Sequence changes in a 76-residue minibinder against a STAS domain-containing protein

The target was a STAS domain-containing protein from Planctomycetota, possibly a single domain of it. The binder was a helical minibinder, altered one design at a time, with each design built on the current lead.

Target sequence: MSITEWSEEVLLVDLFPEPLLSEDLQQLLLAIDGPGATAKHVILDFQQVNGLTSSNIAAMLRLRKRVLQQKRRLFICAVSDRVWSIFMTAGLDDVFETSAEVSTALASVQLGIE
Starting binder sequence: SMTPEEAMADIRSLKASLEKGELDERQFERIKRYLRDHAIVDAEEYPELVKLMDELFKAYFDFLFSNGFIPSPDDN

Co-folded model of the target and the binder:
């Protein structure tokens, strides 16, 4: 994964496909919970992600929980049709905030628009 | 309104059904409510409930993949 601190309040995360995705999601969880970490909105770019495992989905739900408990937002962006089909089938289509483009999620977070 | 103990008992029942390969529409709707409510439950206050919710979700996703509801491209 590639992490950009877009601002003091926003992390932009470029996710990579497996075999990196599983480890990268765990590293991201550790980073947002680390000592001295400040609460940040998290924007995940799924542009390179072409599939998910059950373990990946479970990790994403843990990530969502941690970010929301910090009073921040988690966005999932640029989700492929294949990955979106997984969300629809699992009943996750109204669980995660999504947008077609990272720029839309950035604007929403910076302006406080839901 | 459901107590934490009632929620944990419900989650254990849902896990048992998933392990038997059984999931009806009412059970599916209850799992979706737990998926949405997961972030609301304070893990410091209710650590056992959150642990059980995480276990339920893993069993649920494993069930969906194993039964072909979600295709698993190269991981058989």
């Amino acid at each position: 994964m590639s992490i950009t601190e877009w601002s003091e309040e926003v992390l932009l995360v470029d996710l990579f496909p497996e075999p990196l995705l599983s480890e990268d999601l765990q590293q991201l969880l550790l980073a947002i919970d680390g000592p001295g970490a400040t609460a940040k909105h998290v924007i995940l770019d799924f542009q390179q992600v072409n599939g998910l495992t059950s373990s990946n989905i479970a990790a994403m739900l843990r990530l969502r929980k941690r970010v929301l408990q910090q009073k921040r937002r988690l966005f999932i962006c640029a989700v492929s049709d294949r990955v979106w089909s997984i969300f629809m089938t699992a009943g996750l289509d109204d669980v995660f905030e999504t947008s077609a483009e990272v720029s839309t999620a950035l604007a929403s977070v910076q302006l406080g628009i839901e | 309104s459901m107590t934490p103990e009632e929620a944990m008992a419900d989650i254990r029942s849902l896990k048992a059904s998933l392990e038997k390969g059984e999931l009806d529409e009412r059970q599916f709707e209850r799992i979706k409510r737990y998926l949405r409510d997961h972030a609301i439950v304070d893990a410091e206050e209710y650590p056992e409930l959150v642990k059980l919710m995480d276990e339920l979700f893993k069993a649920y996703f494993d069930f969906l993949f194993s039964n072909g509801f979600i295709p698993s491209p190269d991981d058989n």

All structures and binding effects reported here were computed by a model; none was measured in the laboratory.

The site on the target was formed by two helical stretches, Ser54 to Leu68 and Arg82 to Ala90, with loop residues Leu52, Thr53, Gly91, Leu92 and Val95 beside them. It combined a nonpolar surface (Ile57, Ala58, Leu61, Leu68, Ile86, Ala90, Leu92) with a basic one (Arg62, Arg64, Lys65, Arg82). In the starting model, binder helix 3 supplied Phe57, Tyr60, Phe61, Asp62, Leu64 and Phe65 to this site, while helix 2 supplied Lys32, Leu35, His38 and Ala39.

Design 1. The changes were A39K/D75N, made to the starting design. Binder Ala39, on helix 2, lay against target Leu68; Asp75, in the C-terminal loop, had no steady contact. The A39K/D75N design was predicted to impair binding severely, and the starting design remained the current lead. The model did not settle on a reliable placement, so no new contacts could be read. A long, charged lysine probably suited the surface near Leu68 less well than a small alanine, though the two changes were not separated.

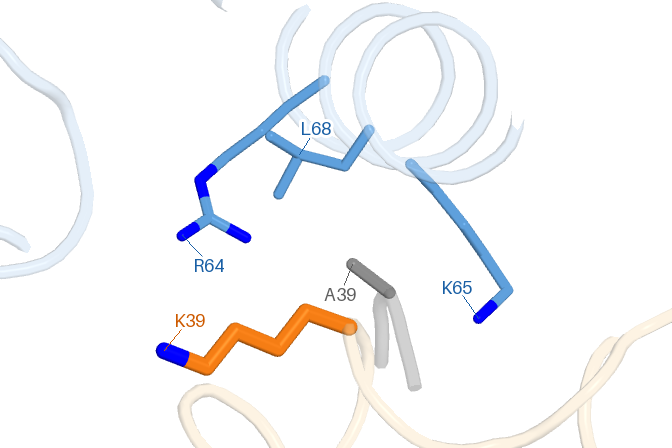
Close-up of A39K, with the old side chain in gray, the new one in orange and target residues Arg64, Lys65 and Leu68 in blue. Only one of the repeated predictions is pictured each time, with dashes for its possible hydrogen bonds; only those that persist from model to model count as bonds in the text.

Design 2. The changes were V41Y/F61Y. Val41, in the loop after helix 2, made a backbone hydrogen bond to target Lys65. Phe61, on helix 3, sat among target Ser54, Ile57, Leu61, Ala90 and Leu92. Predicted binding after V41Y/F61Y deteriorated greatly, and the lead was unchanged. The binder was modelled in a different pose, with Tyr41 lacking steady contact and Tyr61 against target Arg82. The added hydroxyl groups may have disfavored the original nonpolar packing, but the pair does not show which change mattered.

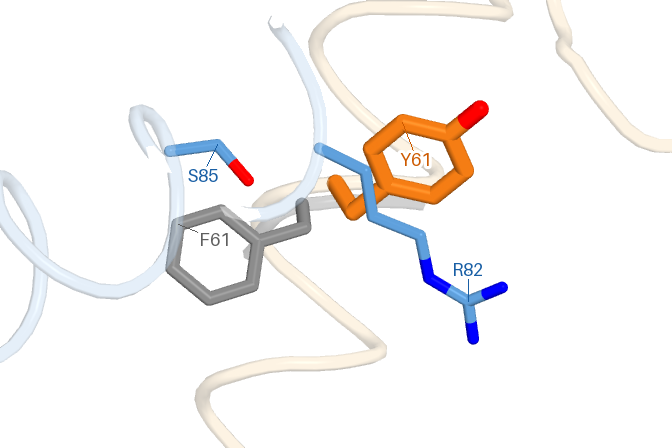
Close-up of F61Y, with the old binder laid onto the new pose and target residues Arg82 and Ser85 shown.

Design 3. The changes were K32Q/D62N. Lys32, on helix 2, rested against target Gly91, and Asp62, on helix 3, hydrogen-bonded to target Ser54. In the K32Q/D62N variant, the bond with the target was predicted to be far weaker than in the current lead, which was retained. Gln32 still met Gly91 and Asn62 still bonded to Ser54, so the contacts do not explain the drop. Each change removed a charge, which may have contributed.

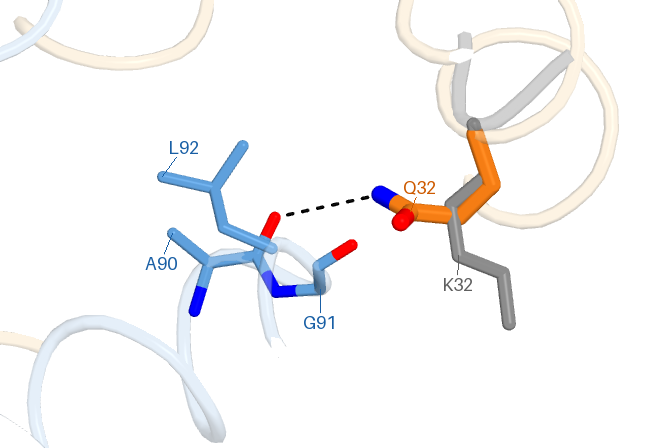
Close-up of K32Q with target residues Ala90, Gly91 and Leu92.

Design 4. The change was F57Y. Phe57, on helix 3, lay against target Leu61. With F57Y, predicted target binding diminished sharply, and the lead stood. No dependable placement emerged for Tyr57, so its contacts are unknown. The likely reason is that tyrosine brought a polar hydroxyl to a ring position facing a leucine.

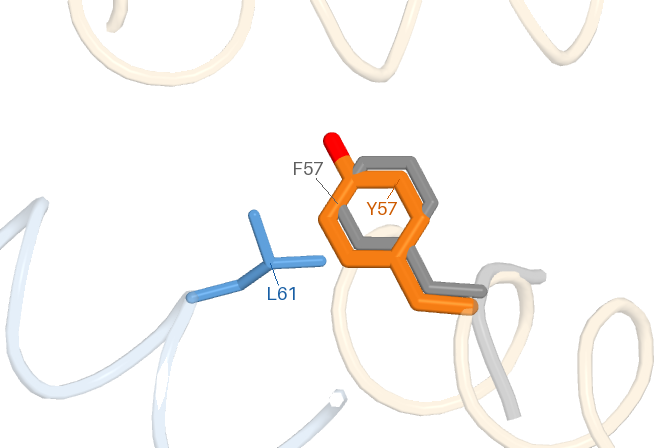
Close-up of F57Y with target residue Leu61.

Design 5. The changes were H38E/D62N. His38, on helix 2, packed against target Lys65 and made a backbone hydrogen bond to it; Asp62 hydrogen-bonded to target Ser54. The H38E/D62N design was predicted to impair binding severely, and it was not carried forward. Glu38 formed a salt bridge with Lys65 but lost the backbone bond, while Asn62 kept its bond to Ser54. Binder Leu35 also lost target Leu61, and Val50 lost Lys65. The new charge pair apparently did not compensate for these losses, although the separate effects remain unknown.

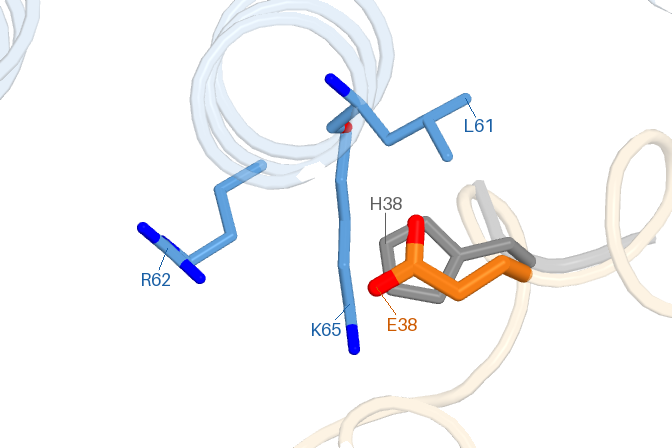
Close-up of H38E with target residues Leu61, Arg62 and Lys65.

Design 6. The change was H38F, at the same helix 2 position, where histidine contacted only target Lys65. Predicted binding after H38F improved clearly, and this design became the current lead. Phe38 reached target Leu61, Arg62 and Lys65 and kept the backbone bond to Lys65. Elsewhere, Ala39 gained a backbone hydrogen bond to target Gln69, Asp54 a salt bridge with target Arg62, and Asp62 a backbone hydrogen bond to target Ser54. A larger, less polar ring probably covered this mixed surface better.

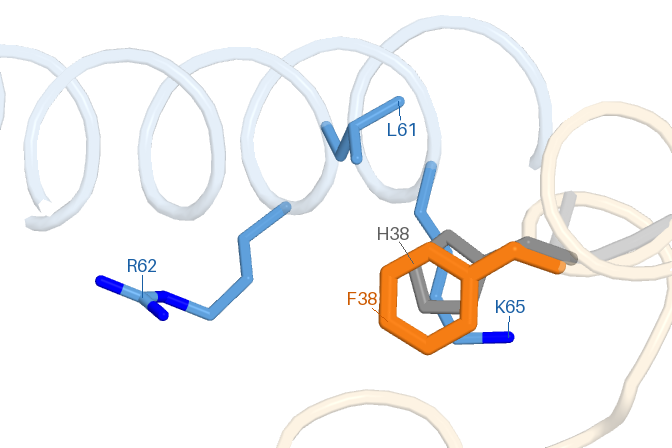
Close-up of H38F with target residues Leu61, Arg62 and Lys65.

Design 7. The change was A43D. Ala43, in the loop between helices 2 and 3, made only slight contact with target Lys65. In the A43D variant, the bond with the target was predicted to be about as strong as in the current lead, which was kept. Asp43 formed salt bridges with target Lys65 and Arg66 and a hydrogen bond to target Gln69. The cost of stripping water from these charged groups may have offset the new attractions.

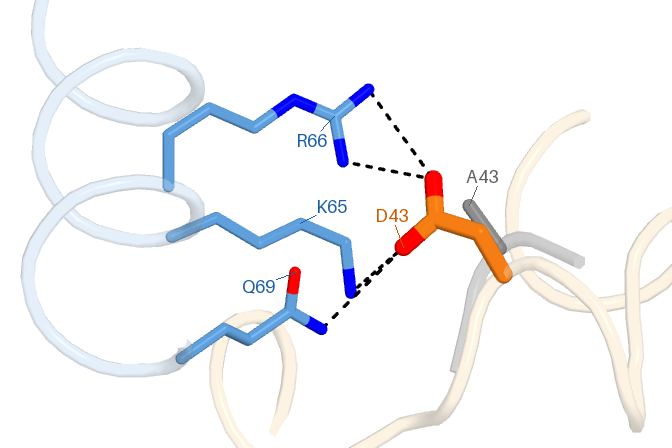
Close-up of A43D with target residues Lys65, Arg66 and Gln69.

Design 8. The change was R36I. Arg36, on helix 2, had light contact with target Arg64, Asp94 and Val95. With R36I, predicted target binding diminished, and the lead was unchanged. Ile36 still grazed Arg64 and Val95 but no longer met Asp94. Binder Leu35 lost target Leu61, and Asp62 lost its backbone bond to target Ser54. Removing a positive charge near Asp94 is one plausible cause.

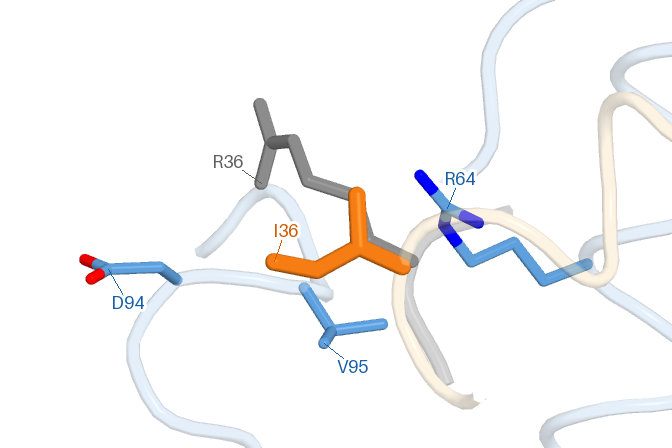
Close-up of R36I with target residues Arg64, Asp94 and Val95.

Design 9. The change was F61M. Phe61 filled the space among target Ser54, Ile57, Leu61, Ala90 and Leu92. The F61M design was predicted to impair binding, and the lead stayed in place. Met61 kept Ser54, Ile57 and Ala90 but lost Leu61 and Leu92, and the neighboring Asp62 lost its backbone bond to Ser54. A slimmer, non-aromatic chain probably filled the pocket less completely.

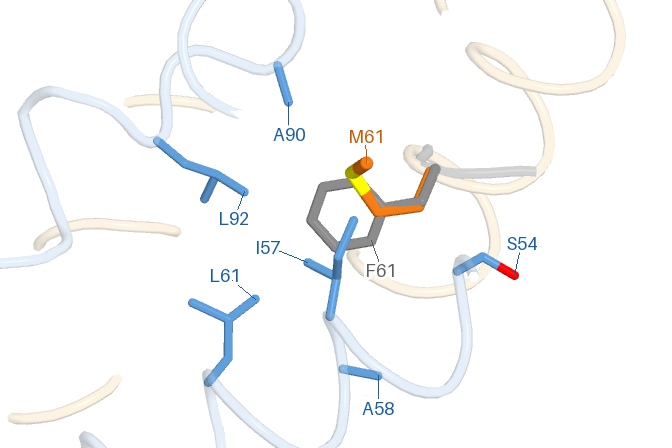
Close-up of F61M with target residues Ser54, Ile57, Ala58, Leu61, Ala90 and Leu92.

Design 10. The changes were R36I/D54E. Arg36 lightly touched target Arg64, Asp94 and Val95, and Asp54, on helix 3, formed a salt bridge with target Arg62. Predicted binding after R36I/D54E remained comparable, so the lead was retained. Ile36 contacted Val95 and made a backbone hydrogen bond to Arg64, while Glu54 preserved the salt bridge. Binder Phe28 gained target Ala90, and Lys32 gained a salt bridge with Asp94. Leu35 lost target Leu92, Val50 lost target Lys65, and Asp62 lost its backbone bond to target Ser54. The Lys32 salt bridge may have made up for the charge lost at position 36.

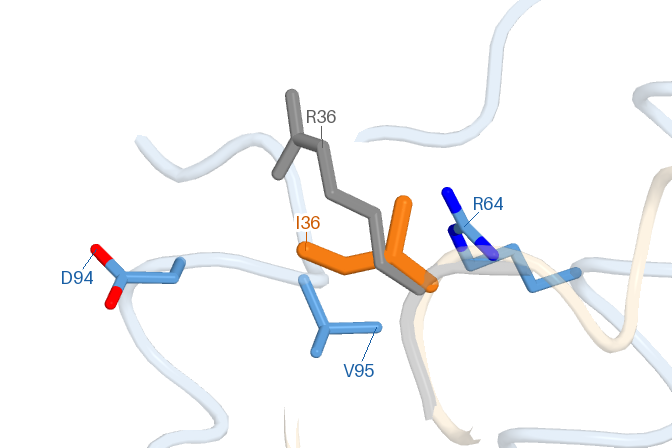
Close-up of R36I, from the R36I/D54E design, with target residues Arg64, Asp94 and Val95.

Design 11. The changes were R36A/F65A. Arg36 had the same light contacts as before, and Phe65, on helix 3, packed against target Thr53, Ser54 and Ile57. In the R36A/F65A variant, the bond with the target was predicted to be weaker than in the current lead, which was kept. Ala65 retained only a slight touch on Ser54, and Ala36 no longer met Asp94. Phe61 gained target Ala58 and Ile70 gained Ser54, but Leu35 and Phe57 both lost target Leu61, and Phe38 lost target Arg62. Alanine was probably too small to replace the phenylalanine, though the share due to R36A is unknown.

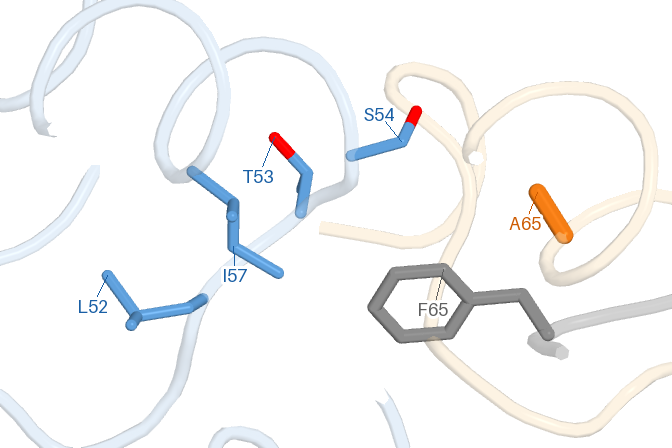
Close-up of F65A with target residues Leu52, Thr53, Ser54 and Ile57.

Design 12. The change was D75W. Asp75, near the C-terminus, only brushed target Arg82. With D75W, predicted target binding was preserved, without a gain that would replace the lead. Trp75 found no steady contact. Elsewhere, Lys58 gained target Ser54 and Ala39 lost its backbone bond to target Gln69. The side chain here probably mattered little because it hardly engaged the target in either form.

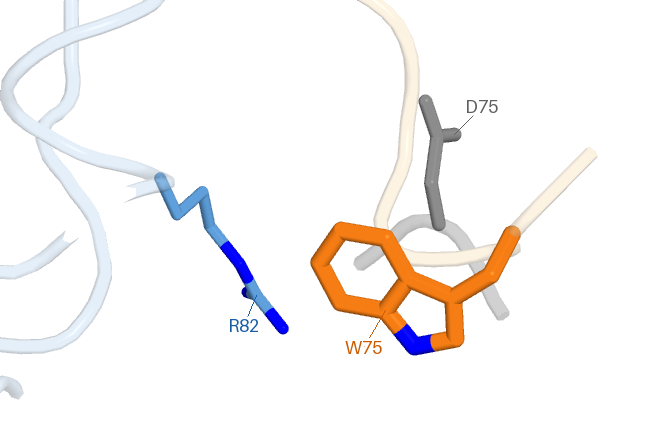
Close-up of D75W, with the old binder laid onto the new pose and target residue Arg82 shown.

Design 13. The changes were K58Q/D62E. Binder Lys58, on helix 3, lay against target Ala58 with the like charge of target Arg62 nearby. Asp62 bonded to target Ser54 through both side chain and backbone. The K58Q/D62E design was predicted to leave binding about the same, and the lead was unchanged. Gln58 kept Ala58; Glu62 kept a hydrogen bond to Ser54 and packed against it, but the backbone bond was gone. Glutamate's retained negative charge may explain why the change at 62 was tolerated.

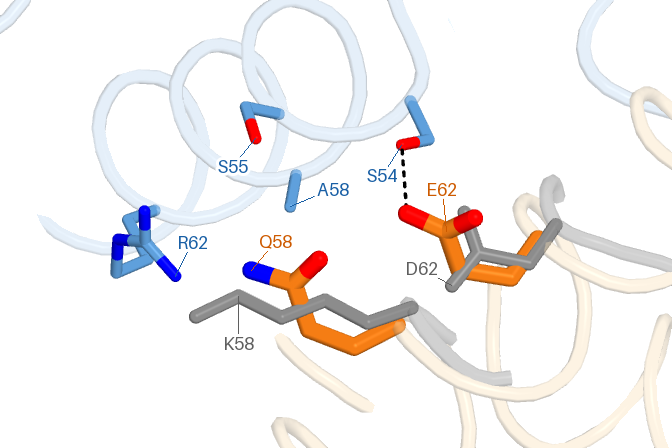
Close-up of K58Q and D62E with target residues Ser54, Ser55, Ala58 and Arg62.

Design 14. The changes were F38H/V41I, the first restoring the original histidine. Phe38 covered target Leu61, Arg62 and Lys65, and Val41 made backbone hydrogen bonds to target Lys65 and Gln69. Predicted binding after F38H/V41I deteriorated greatly, and the lead was retained. His38 lost Arg62, and Ile41 lost the bond to Gln69. Phe65 gained target Leu52, but Leu35 lost Leu61 and Ala39 lost both Lys65 and Gln69. The smaller, more polar histidine probably covered the surface less well, but V41I may also have contributed.

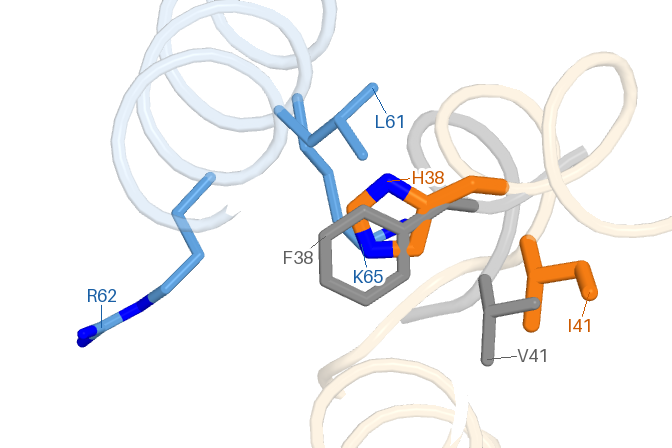
Close-up of F38H and V41I with target residues Leu61, Arg62 and Lys65.

Design 15. The change was I70V. Ile70, in the C-terminal loop, packed against target Ile86 and Thr89. In the I70V variant, the bond with the target was predicted to be about as strong as in the current lead, which stayed. Val70 kept both contacts; Lys58 gained target Ser54, while Asp62 lost its backbone bond to that residue. Valine is slightly smaller but equally nonpolar, which probably explains the small effect.

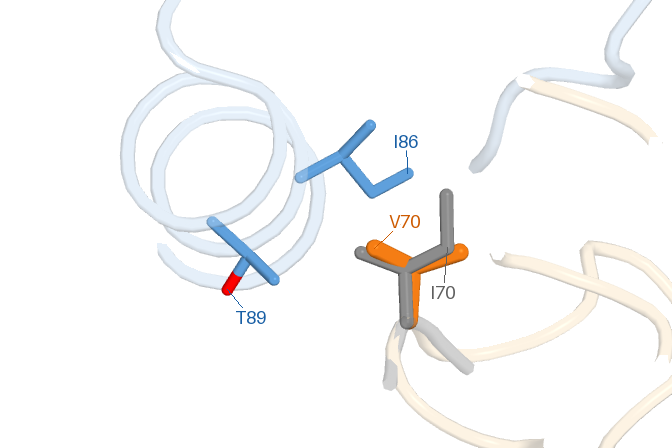
Close-up of I70V with target residues Ile86 and Thr89.

Design 16. The changes were K58I/P73V. Binder Lys58 lay against target Ala58, near the like-charged Arg62, and Pro73, in the C-terminal loop, lightly touched target Leu52, Thr53 and Arg82. With K58I/P73V, predicted target binding was enhanced clearly, and this design became the current lead. Ile58 kept Ala58, and Val73 packed against Arg82. Ala39 lost its backbone bond to target Gln69, and Phe65 lost target Ser54. Exchanging a charge near Arg62 for a nonpolar side chain probably helped, but P73V was never tested apart from it.

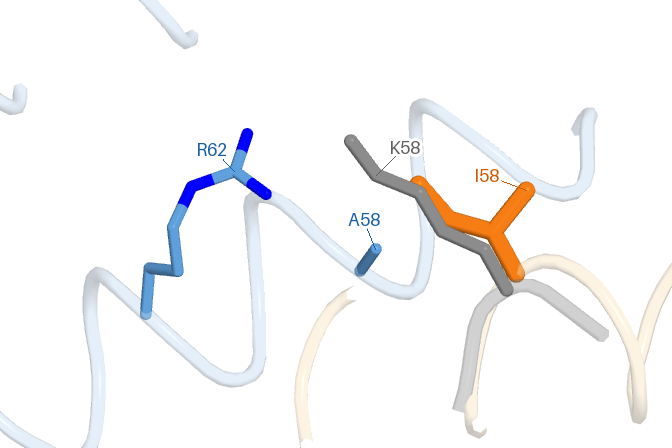
Close-up of K58I with target residues Ala58 and Arg62.

Design 17. The change was D54E. Asp54 formed a salt bridge with target Arg62. The D54E design was predicted to leave binding about the same, and the lead was kept. Glu54 packed against Arg62, though the salt bridge was no longer seen, and Ile58 gained target Ser54. The unchanged negative charge beside an arginine may account for the tolerance.

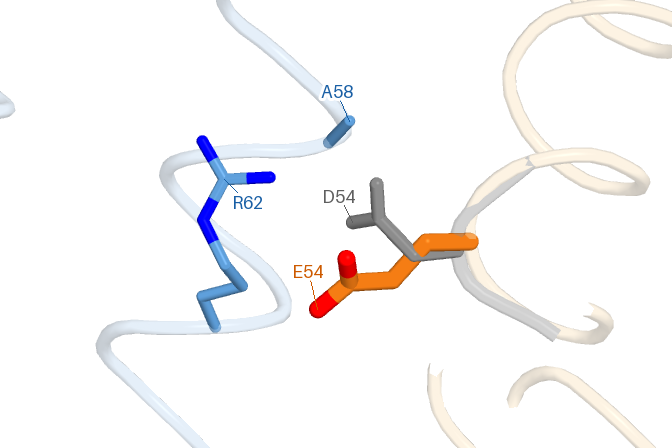
Close-up of D54E with target residues Ala58 and Arg62.

Design 18. The change was K32R. Lys32 rested against target Gly91. Predicted binding after K32R remained comparable, and the lead was not replaced. Arg32 kept the contact with Gly91, and the positive charge was preserved, which probably explains the small effect.

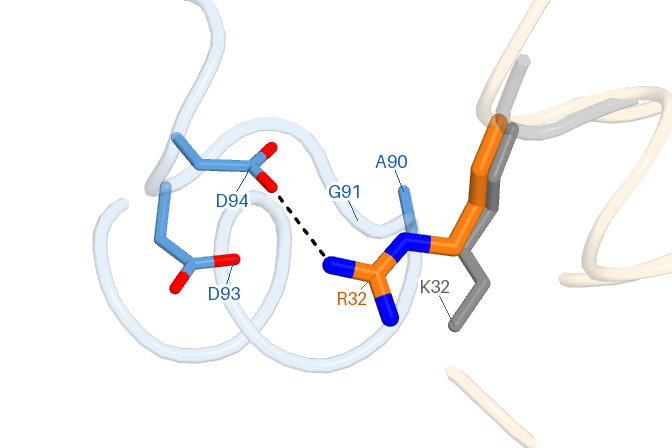
Close-up of K32R with target residues Ala90, Gly91, Asp93 and Asp94.

The best design overall was therefore the one carrying H38F, K58I and P73V, with predicted binding far stronger than that of the starting design and a confidently modelled interface.

Final binder sequence: SMTPEEAMADIRSLKASLEKGELDERQFERIKRYLRDFAIVDAEEYPELVKLMDELFIAYFDFLFSNGFIPSVDDN

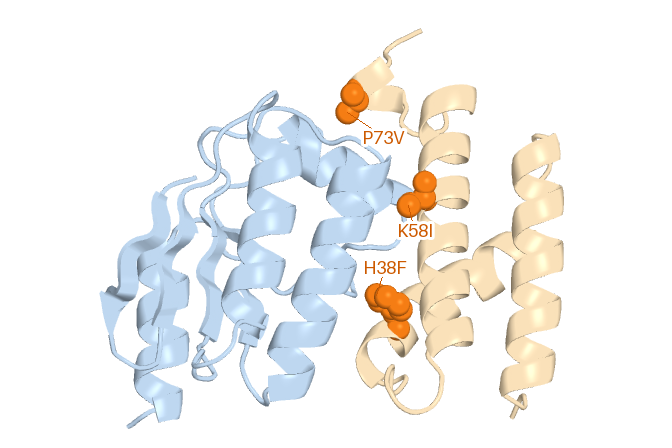
The whole final complex, with the target in pale blue, the binder in pale orange and the side chains that differ from the start as orange spheres.

What this target wants from a binder, according to the predictions, is first a nonpolar, largely aromatic face. Position 61 favored phenylalanine among target Ser54, Ile57, Leu61, Ala90 and Leu92: methionine was weaker, and tyrosine failed within a pair. Position 57 favored phenylalanine over tyrosine against Leu61. Position 38 favored phenylalanine over histidine across Leu61, Arg62 and Lys65, and glutamate there fared badly alongside D62N. Phenylalanine also appeared useful at 65, although its loss was tested only together with R36A.

Charge needs more selective placement. An acid is favored at 54, near Arg62, where aspartate and glutamate performed alike. An acid also seems preferable at 62, near Ser54: glutamate was tolerated in a pair, whereas both pairs containing asparagine fell sharply. Lysine or arginine suits 32, beside Gly91. Arginine at 36 looks helpful near Asp94, but its replacement by isoleucine was tolerated alongside D54E. At 58, isoleucine beside Ala58 and Arg62 is favored over lysine, with the credit shared with valine at 73.

The predictions advise against lysine at 39 and against tyrosine or isoleucine at 41, though each was tested only in a pair. Positions 43 and 70 tolerated the single changes tried, as did 75 with tryptophan, so they offer less leverage. Adding a salt bridge was no guarantee of gain, as 38 and 43 showed; covering the nonpolar surface while keeping well-placed charges was the more consistent route.